The starting design is a nanobody against a flavin reductase like domain-containing protein from Chloroflexota. Every structure and binding effect described here is computed, not measured.

Target: MLNENDGLRQVMRNWASGVTIVTAAAESIHHGMTVSSFTSISLQPPQVLVSLEKTSRTHELAQRSGYFGITILAQDQEAISDRFAGRISTMNENRFEGLAIETLTSGAPFIIGGLAYLDCHIVHTYDSGTHTLFIGEVIAMRTAQTGQPLLYYDREYRTLG

Starting nanobody: QVQLQESGGGLVQPGGSLRLSCSASGSISSPQLMGWYRQALGKQRELVANININGSPYYIDSVKGRFTISRDNAKNMVYLQMNSLKPEDTAVYFCNARVIRRSSKSPIEEYWGQGTQVTVSS

The two are predicted to dock like this:
């Protein structure tokens, strides 16, 4: 079992992706987590997908509020990505400590410095093992700045060359 | 003008069952999210359960396993089956619906019912 999970982990080192922070807020509490399993689904209606672990606080807050936010990270935001990637020691910490944030429509926090923000209302969810697939309709969005993205490949952060 | 109308509240003994219904007017077509909230005397309104358009439900811990939310999109209805009722379930229960309207000034329209009283008394 562990060797099979290690096998997939090794194969997926060959897949390059951008890096996002998925956030949610409910009842004056907010949380966020680093997510690379983000994809665009359609333009009409404007829909995106993220995969969130069922045990995460962000997963809970997204379901309670019906919303989630996506910050697409810029190349200089490795430290943000590491912070929101979460280890057990970090689950009692305020991940937003010292960060400037803003909101659009839903109340989900967006991390200032990112390239773009997508504010989403959940329209579908699907259980998928340890994760839930969240399909969200984009209800507000912003291209915050021009720049190059943070990339993740072969278990390392990369930049466009 | 009533856009969400609840029914099915009432008085019941502990351990009893009630089924709440909420009818959305035709102008509220295919809400992306429907749900039930409750407000006990002297407390804040709290989510009980919600259900998205593909029928995936969410429940708060205190009702999980006792309550079942469902929806009938063709009839524009949402239901809450409440089993094994306890005195702490006593509250006014409100129906809620959210509709995404991309062409309006506000992309989300949210609607609330007037509430239906549920009383569980021993």
């Amino acid at each position: 079992m562990l060797n099979e999970n290690d096998g997939l982990r090794q194969v997926m080192r060959n897949w390059a992706s951008g890096v996002t922070i998925v956030t949610a807020a409910a009842e004056s509490i907010h949380h966020g987590m680093t997510v690379s399993s983000f994809t665009s689904i359609s333009l009409q209606p404007p829909q995106v997908l993220v995969s969130l672990e069922k045990t995460s606080r962000t997963h809970e807050l997204a379901q309670r509020s019906g919303y989630f936010g996506i910050t697409i990270l810029a190349q200089d935001q490795e430290a943000i990505s590491d912070r929101f990637a979460g280890r057990i020691s970090t689950m009692n910490e305020n991940r937003f400590e010292g960060l400037a944030i803003e909101t659009l429509t839903s109340g989900a926090p967006f991390i200032i410095g990112g390239l773009a923000y997508l504010d989403c209302h959940i329209v579908h969810t699907y259980d998928s093992g340890t994760h839930t697939l969240f399909i969200g309709e984009v209800i507000a969005m912003r291209t915050a700045q021009t720049g190059q993205p943070l990339l993740y490949y072969d278990r390392e952060y990369r930049t466009l060359g | 003008q009533v856009q969400l109308q609840e029914s099915g509240g009432g008085l019941v003994q502990p351990g009893g069952s009630l089924r709440l219904s909420c009818s959305a007017s035709g102008s509220i077509s295919s809400p992306q999210l429907m749900g039930w909230y409750r407000q006990a005397l002297g407390k804040q309104r709290e989510l009980v359960a919600n259900i998205n358009i593909n029928g995936s439900p969410y429940y708060i811990d205190s009702v999980k396993g006792r309550f079942t939310i469902s929806r009938d999109n063709a009839k524009n209805m949402v239901y809450l089956q409440m089993n094994s009722l306890k005195p702490e379930d006593t509250a006014v229960y409100f129906c809620n619906a959210r509709v995404i309207r991309r062409s309006s000034k506000s992309p989300i329209e949210e609607y609330w019912g007037q509430g239906t009283q549920v009383t569980v008394s021993s």

Residues are numbered sequentially along each chain, not by an antibody scheme. In the nanobody's CDR2, N52, N54 and S56 hydrogen-bond to T125 on a target strand, while N50 and Y58 meet the target helix spanning E60 to S65. L33 of CDR1 rests on target H121. In CDR3, R98 bonds to target S65 and H121, R102 forms a salt bridge with target E137, and I100, P107 and I108 cover a patch that includes target Y67, H121 and I139. Each mutant carries edits to the nanobody and is compared with the parent, the best design so far.

Is Y58T predicted to be deleterious to binding?

Result: Yes, severely. The parent's Y58 hydrogen-bonds to target E60 and lies against E60, Q63 and R64. The mutant has no reliable docked position, plausibly because a short threonine cannot cover the helix as the ring does.

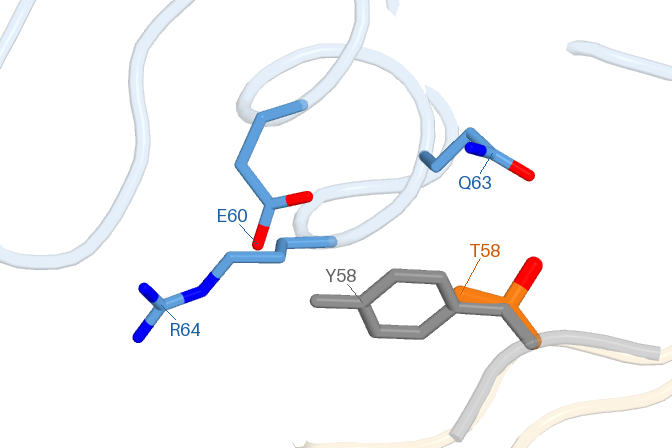
Y58T overlaid on the parent's pose near target E60, Q63 and R64, with the old side chain gray, the new one orange and target residues blue. Here and below, any dashes link polar atoms that lie close in one sampled model; the discussion ignores those that don't recur across predictions.

Are L33Y, N54D and Y58I together expected to enhance or reduce affinity?

Result: They are expected to reduce it greatly. The edits alter contacts with target H121, the H124–T125 strand and the helix, respectively. No convincing complex emerges, and the blame cannot be divided among them.

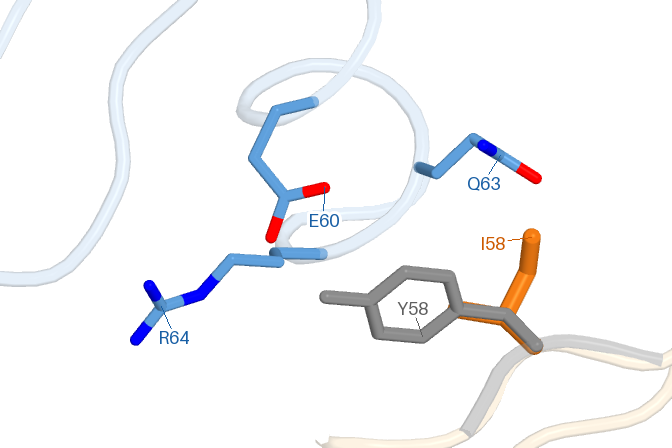
Y58I overlaid on the parent's pose beside target E60, Q63 and R64.

Would you expect N54S to help this binder engage the target?

Result: No, it is predicted to hinder engagement. Serine still touches target H124, but trades asparagine's bond to the T125 backbone for bonds to H124 and the V123 backbone. Binder Q32 and I108 gain contacts, while N52 loses its bond to target T125 and Y58 lets go of target E60. The shorter side chain seems to shift the fit, though these mixed changes do not clearly explain the decline.

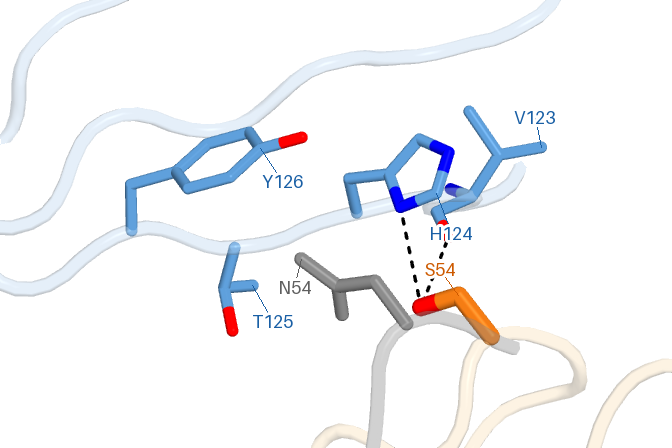
N54S beside target V123, H124, T125 and Y126.

Is the mutant with L33Y, N54P and I108V predicted to bind less or more avidly than the parent?

Result: Far less avidly. The parent's L33 and I108 both lean on target H121, with I108 also covering Y67 and I139. Valine offers less surface, and proline cannot supply N54's hydrogen bond to target T125. Any of the three edits could explain why the mutant fails to dock convincingly.

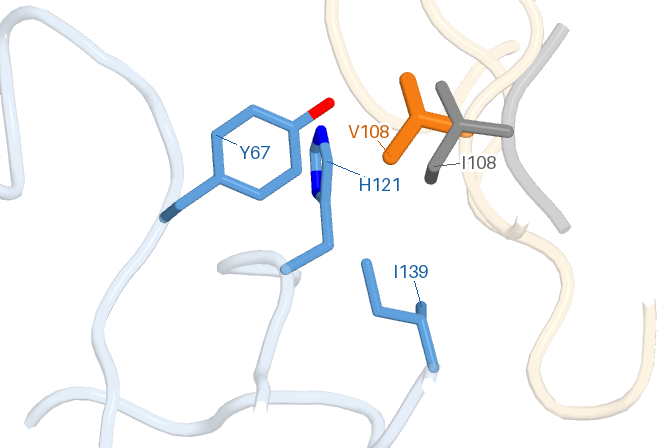
I108V overlaid on the parent's pose near target Y67, H121 and I139.

Is Y58K deleterious to modelled binding?

Result: Yes, strongly. Lysine could in principle pair with target E60, yet no dependable pose is found. A flexible charged chain appears to be a poor substitute for a flat ring against target Q63 and R64.

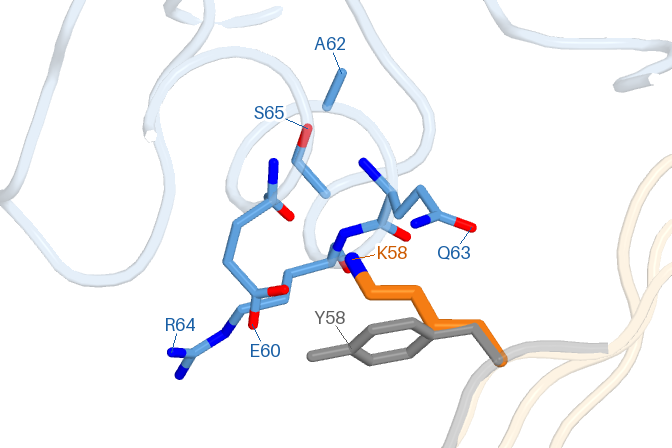
Y58K overlaid on the parent's pose with target E60 and A62 to S65.

Is Y58R expected to be affinity-enhancing or affinity-reducing?

Result: It is expected to be sharply reducing. Arginine has length and a planar tip, but it too leaves the docking uncertain. It may miss the ring's fit on the helix, and it would bring positive charge close to target R64.

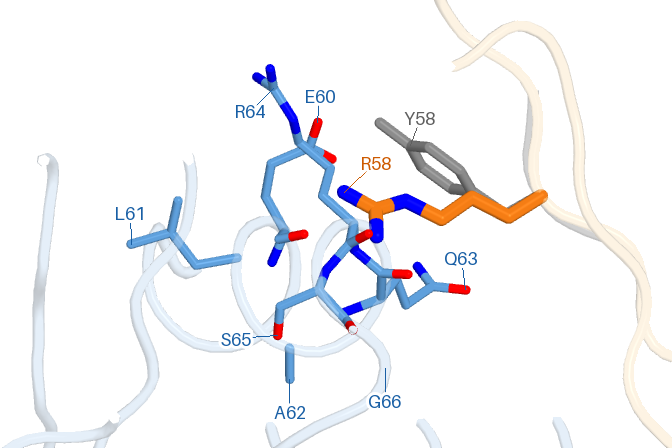
Y58R overlaid on the parent's pose along target E60 to G66.

Would you expect L33Q, S56Y and R98G together to help engagement?

Result: No, they should hinder it badly, by prediction. Glycine removes the side chain that reaches target S65, Y67 and H121. Tyrosine adds bulk where serine bonds to target T125, and glutamine makes the H121 contact polar. No credible complex remains to show which matters most.

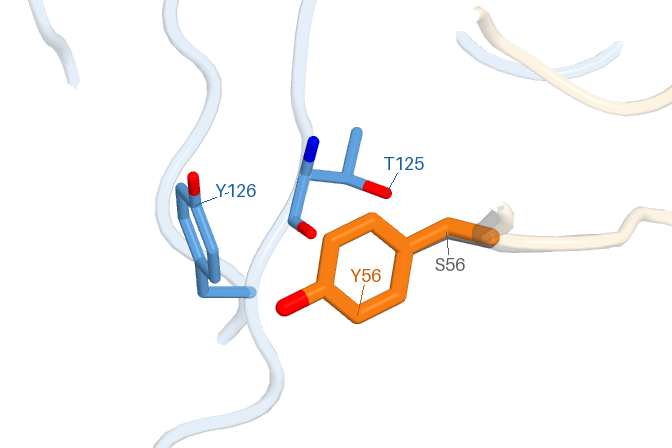
S56Y overlaid on the parent's pose next to target T125 and Y126.

Does the mutant with R98K, S106P and P107T bind less or more avidly in the model?

Result: More avidly, and it becomes the parent. K98 keeps the bond to the target S65 backbone but gives up arginine's contacts with Y67 and H121. Binder position 106, previously without a lasting contact, now bonds through its backbone to target T105. T107 only grazes T105, where P107 rested on both T105 and I139.

CDR2 also shifts: three bonds to target T125 go, and N52 and N54 bond to the target V123 backbone. Binder Q32 settles on target H121. Proline at 106 may steady the loop, but no edit can be credited alone.

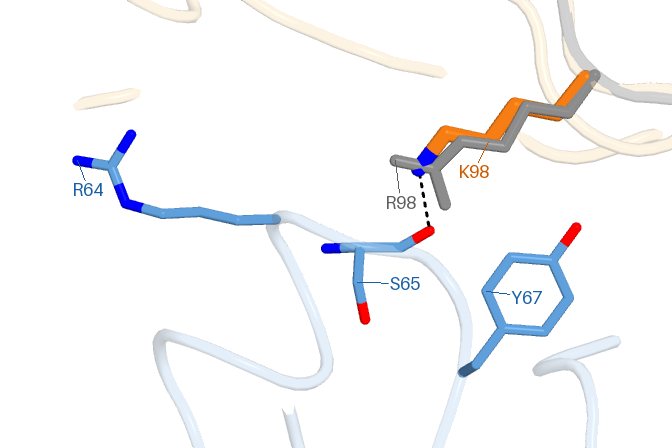
R98K near target R64, S65 and Y67, with the old binder overlaid on the new pose.

Is the combination of L33Y, Y58L and R102S predicted to be deleterious?

Result: Yes, highly so, and no trustworthy pose is found. In this parent L33 only brushes the target, Y58 lies on target Q63 and R64, and R102 bonds to target H121 and pairs with E137. Losing both the ring and the salt bridge is a plausible cause, though the effects are not separated.

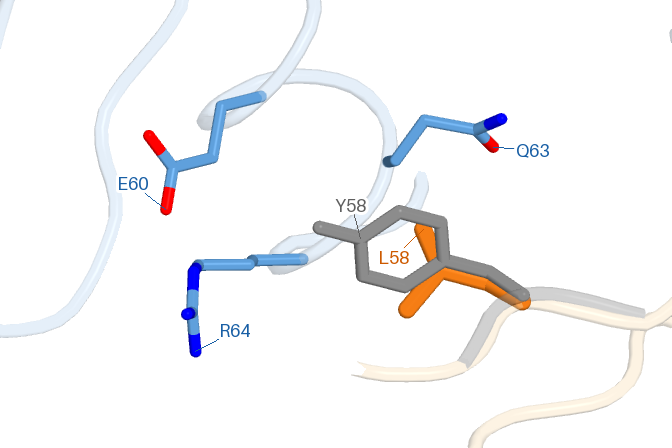
Y58L overlaid on the parent's pose beside target E60, Q63 and R64.

Are N50D, N54I and Y58D expected to enhance or reduce affinity?

Result: A large reduction is expected, with no settled docking. N50 bonds to the backbone of target Q63 and R64, and N54 to that of V123. Neither aspartate nor isoleucine has the amide to donate such bonds, and the Y58 ring is lost as well, so each edit is suspect.

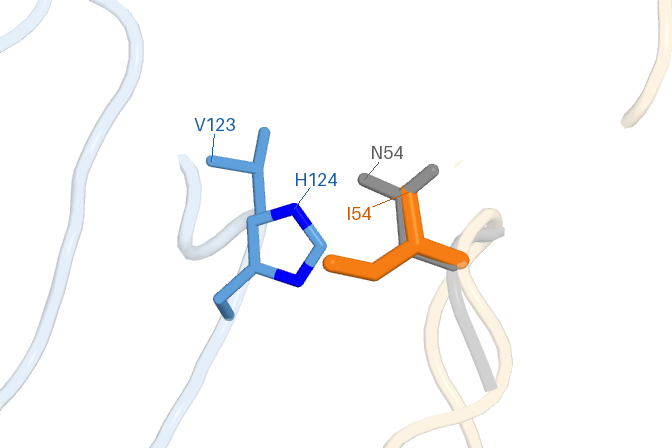
N54I overlaid on the parent's pose near target V123 and H124.

Would you expect S56N to help this binder engage the target?

Result: No, predicted engagement seems about unchanged, and the edit is not kept. Asparagine preserves serine's bond to the target T125 backbone and adds contact with H124. Binder N52 loses its bond to target V123, which may cancel the gain.

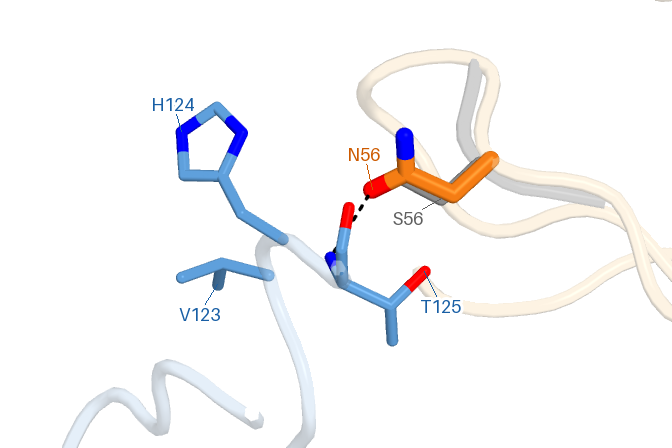
S56N beside target V123, H124 and T125.

Is the S56D mutant predicted to bind less or more avidly than the parent?

Result: More avidly, so S56D is carried forward. Aspartate retains the bond to the target T125 backbone and nestles against both H124 and T125, although binder N52 releases target V123 and I100 leaves target I139. Since the similarly sized asparagine brings no gain, the negative charge near H124 or the extra contact with T125 may make the difference.

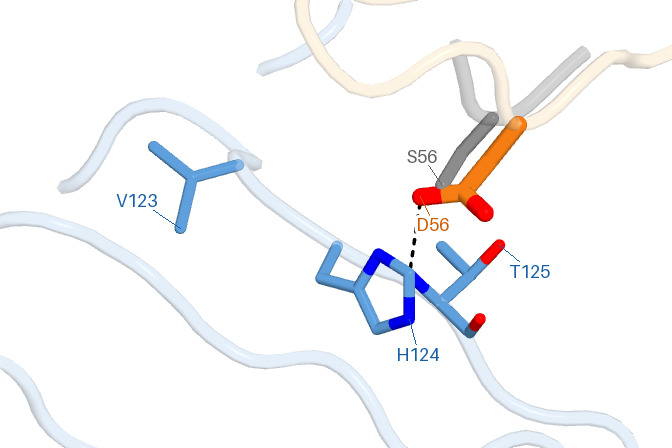
S56D beside target V123, H124 and T125.

Are K98R, I100V and P106Q together deleterious to computed binding?

Result: Yes, very much so. Arginine bonds to the target S65 backbone just as lysine does. However, valine only skims target H121, on which isoleucine rests, and Q106 touches target I139 in place of proline's backbone bond to T105. Those two changes look the likelier causes, but neither is tested alone.

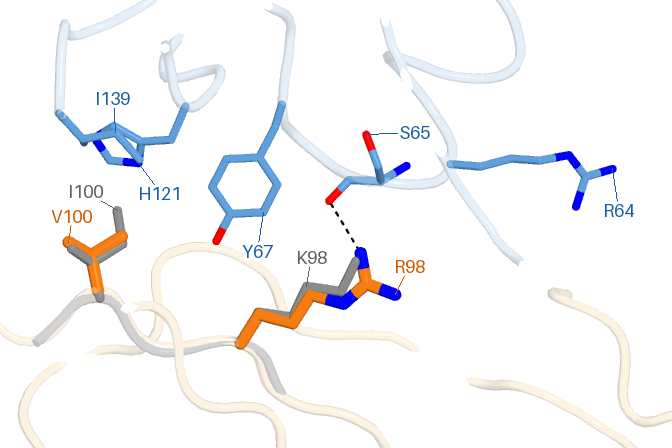
K98R and I100V with target R64, S65, Y67, H121 and I139.

Is the set N52S, Y58H and K98Y expected to be affinity-enhancing or affinity-reducing?

Result: It is expected to be heavily reducing. N52 sits only loosely by the target strand, whereas Y58 rests on target Q63 and K98 bonds to target S65. Changing those two may disturb both holds on the helix, but the mutant's placement is too uncertain to tell.

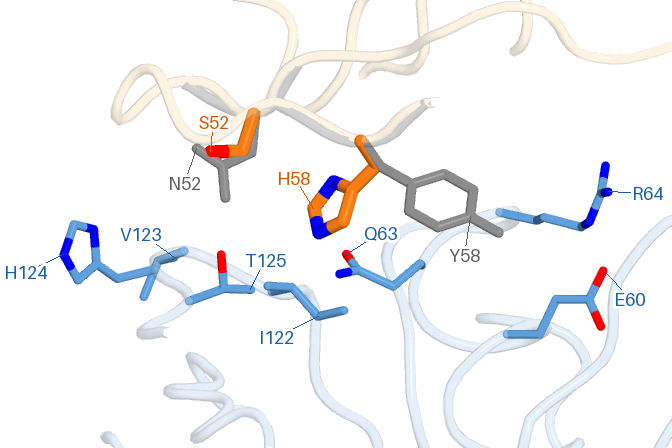
Y58H and N52S overlaid on the parent's pose with target E60, Q63, R64 and I122 to T125.

Would you expect Y58N, P106L and I108F together to help engagement?

Result: No, a major setback is predicted, with no reliable complex. The edits remove the ring on target Q63, replace the proline whose backbone bonds to target T105, and put a larger group where I108 fits against target Y67, T105 and S106. Their individual costs are unknown.

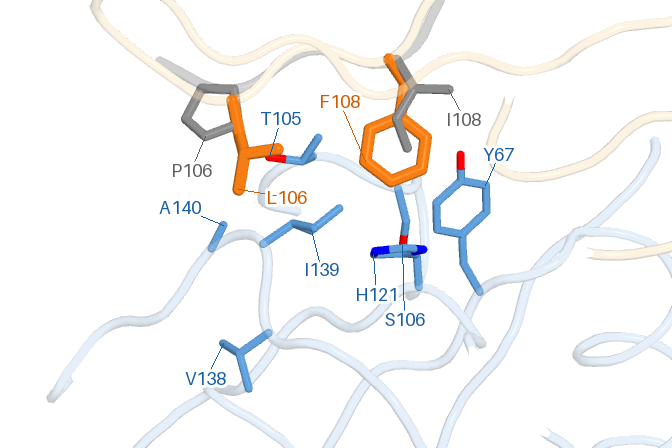
I108F and P106L overlaid on the parent's pose with target Y67, T105, S106, H121 and V138 to A140.

Is Y58H alone predicted to bind less or more avidly than the parent?

Result: Less avidly, though it still docks. Histidine rests on target Q63 as tyrosine does, so the contacts do not explain the loss; its smaller ring may cover the helix less well. This milder decline suggests that N52S, K98Y or both contribute to the collapse seen when they accompany it.

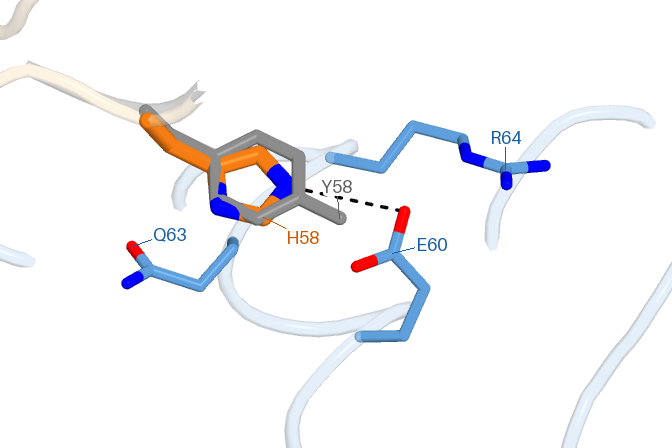
Y58H beside target E60, Q63 and R64.

The best design overall carries S56D, R98K, S106P and P107T. It is predicted to bind far better than the start, with a confidently modelled interface.

Final nanobody: QVQLQESGGGLVQPGGSLRLSCSASGSISSPQLMGWYRQALGKQRELVANININGDPYYIDSVKGRFTISRDNAKNMVYLQMNSLKPEDTAVYFCNAKVIRRSSKPTIEEYWGQGTQVTVSS

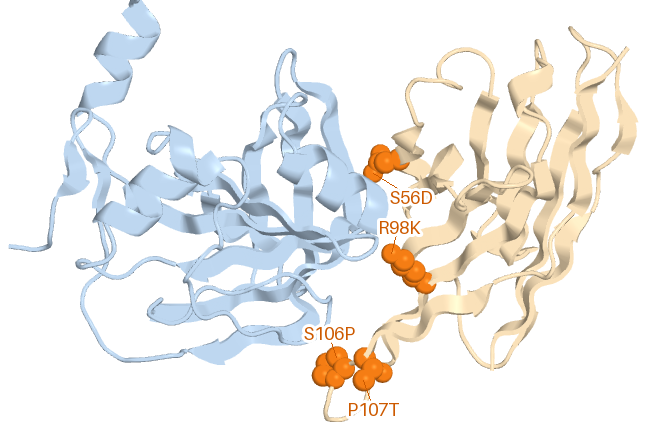
The final complex, with the target pale blue, the binder pale orange and side chains that differ from the start as orange spheres.

At the target's helix, the predictions favor tyrosine at binder position 58, lying on Q63. Threonine, lysine and arginine each cost a great deal there, and even histidine falls short. Around it, binder N50 and K98 donate hydrogen bonds to the helix backbone, and framework L47 rests on target R64.

Along the target's V123–T125 strand, they favor compact polar side chains: asparagine over serine at binder position 54, and aspartate over serine or asparagine at 56.

Over the remaining patch, the favored design sets Q32 and I100 on target H121, pairs R102 with target E137, bonds the P106 backbone to target T105, and fits I108 against target Y67, T105 and S106. Support for these individual choices is weaker, since none is tested alone. The predictions argue against giving up the Y58 ring and, more tentatively, against removing the backbone hydrogen bonds or the salt bridge, or resizing the two CDR3 isoleucines.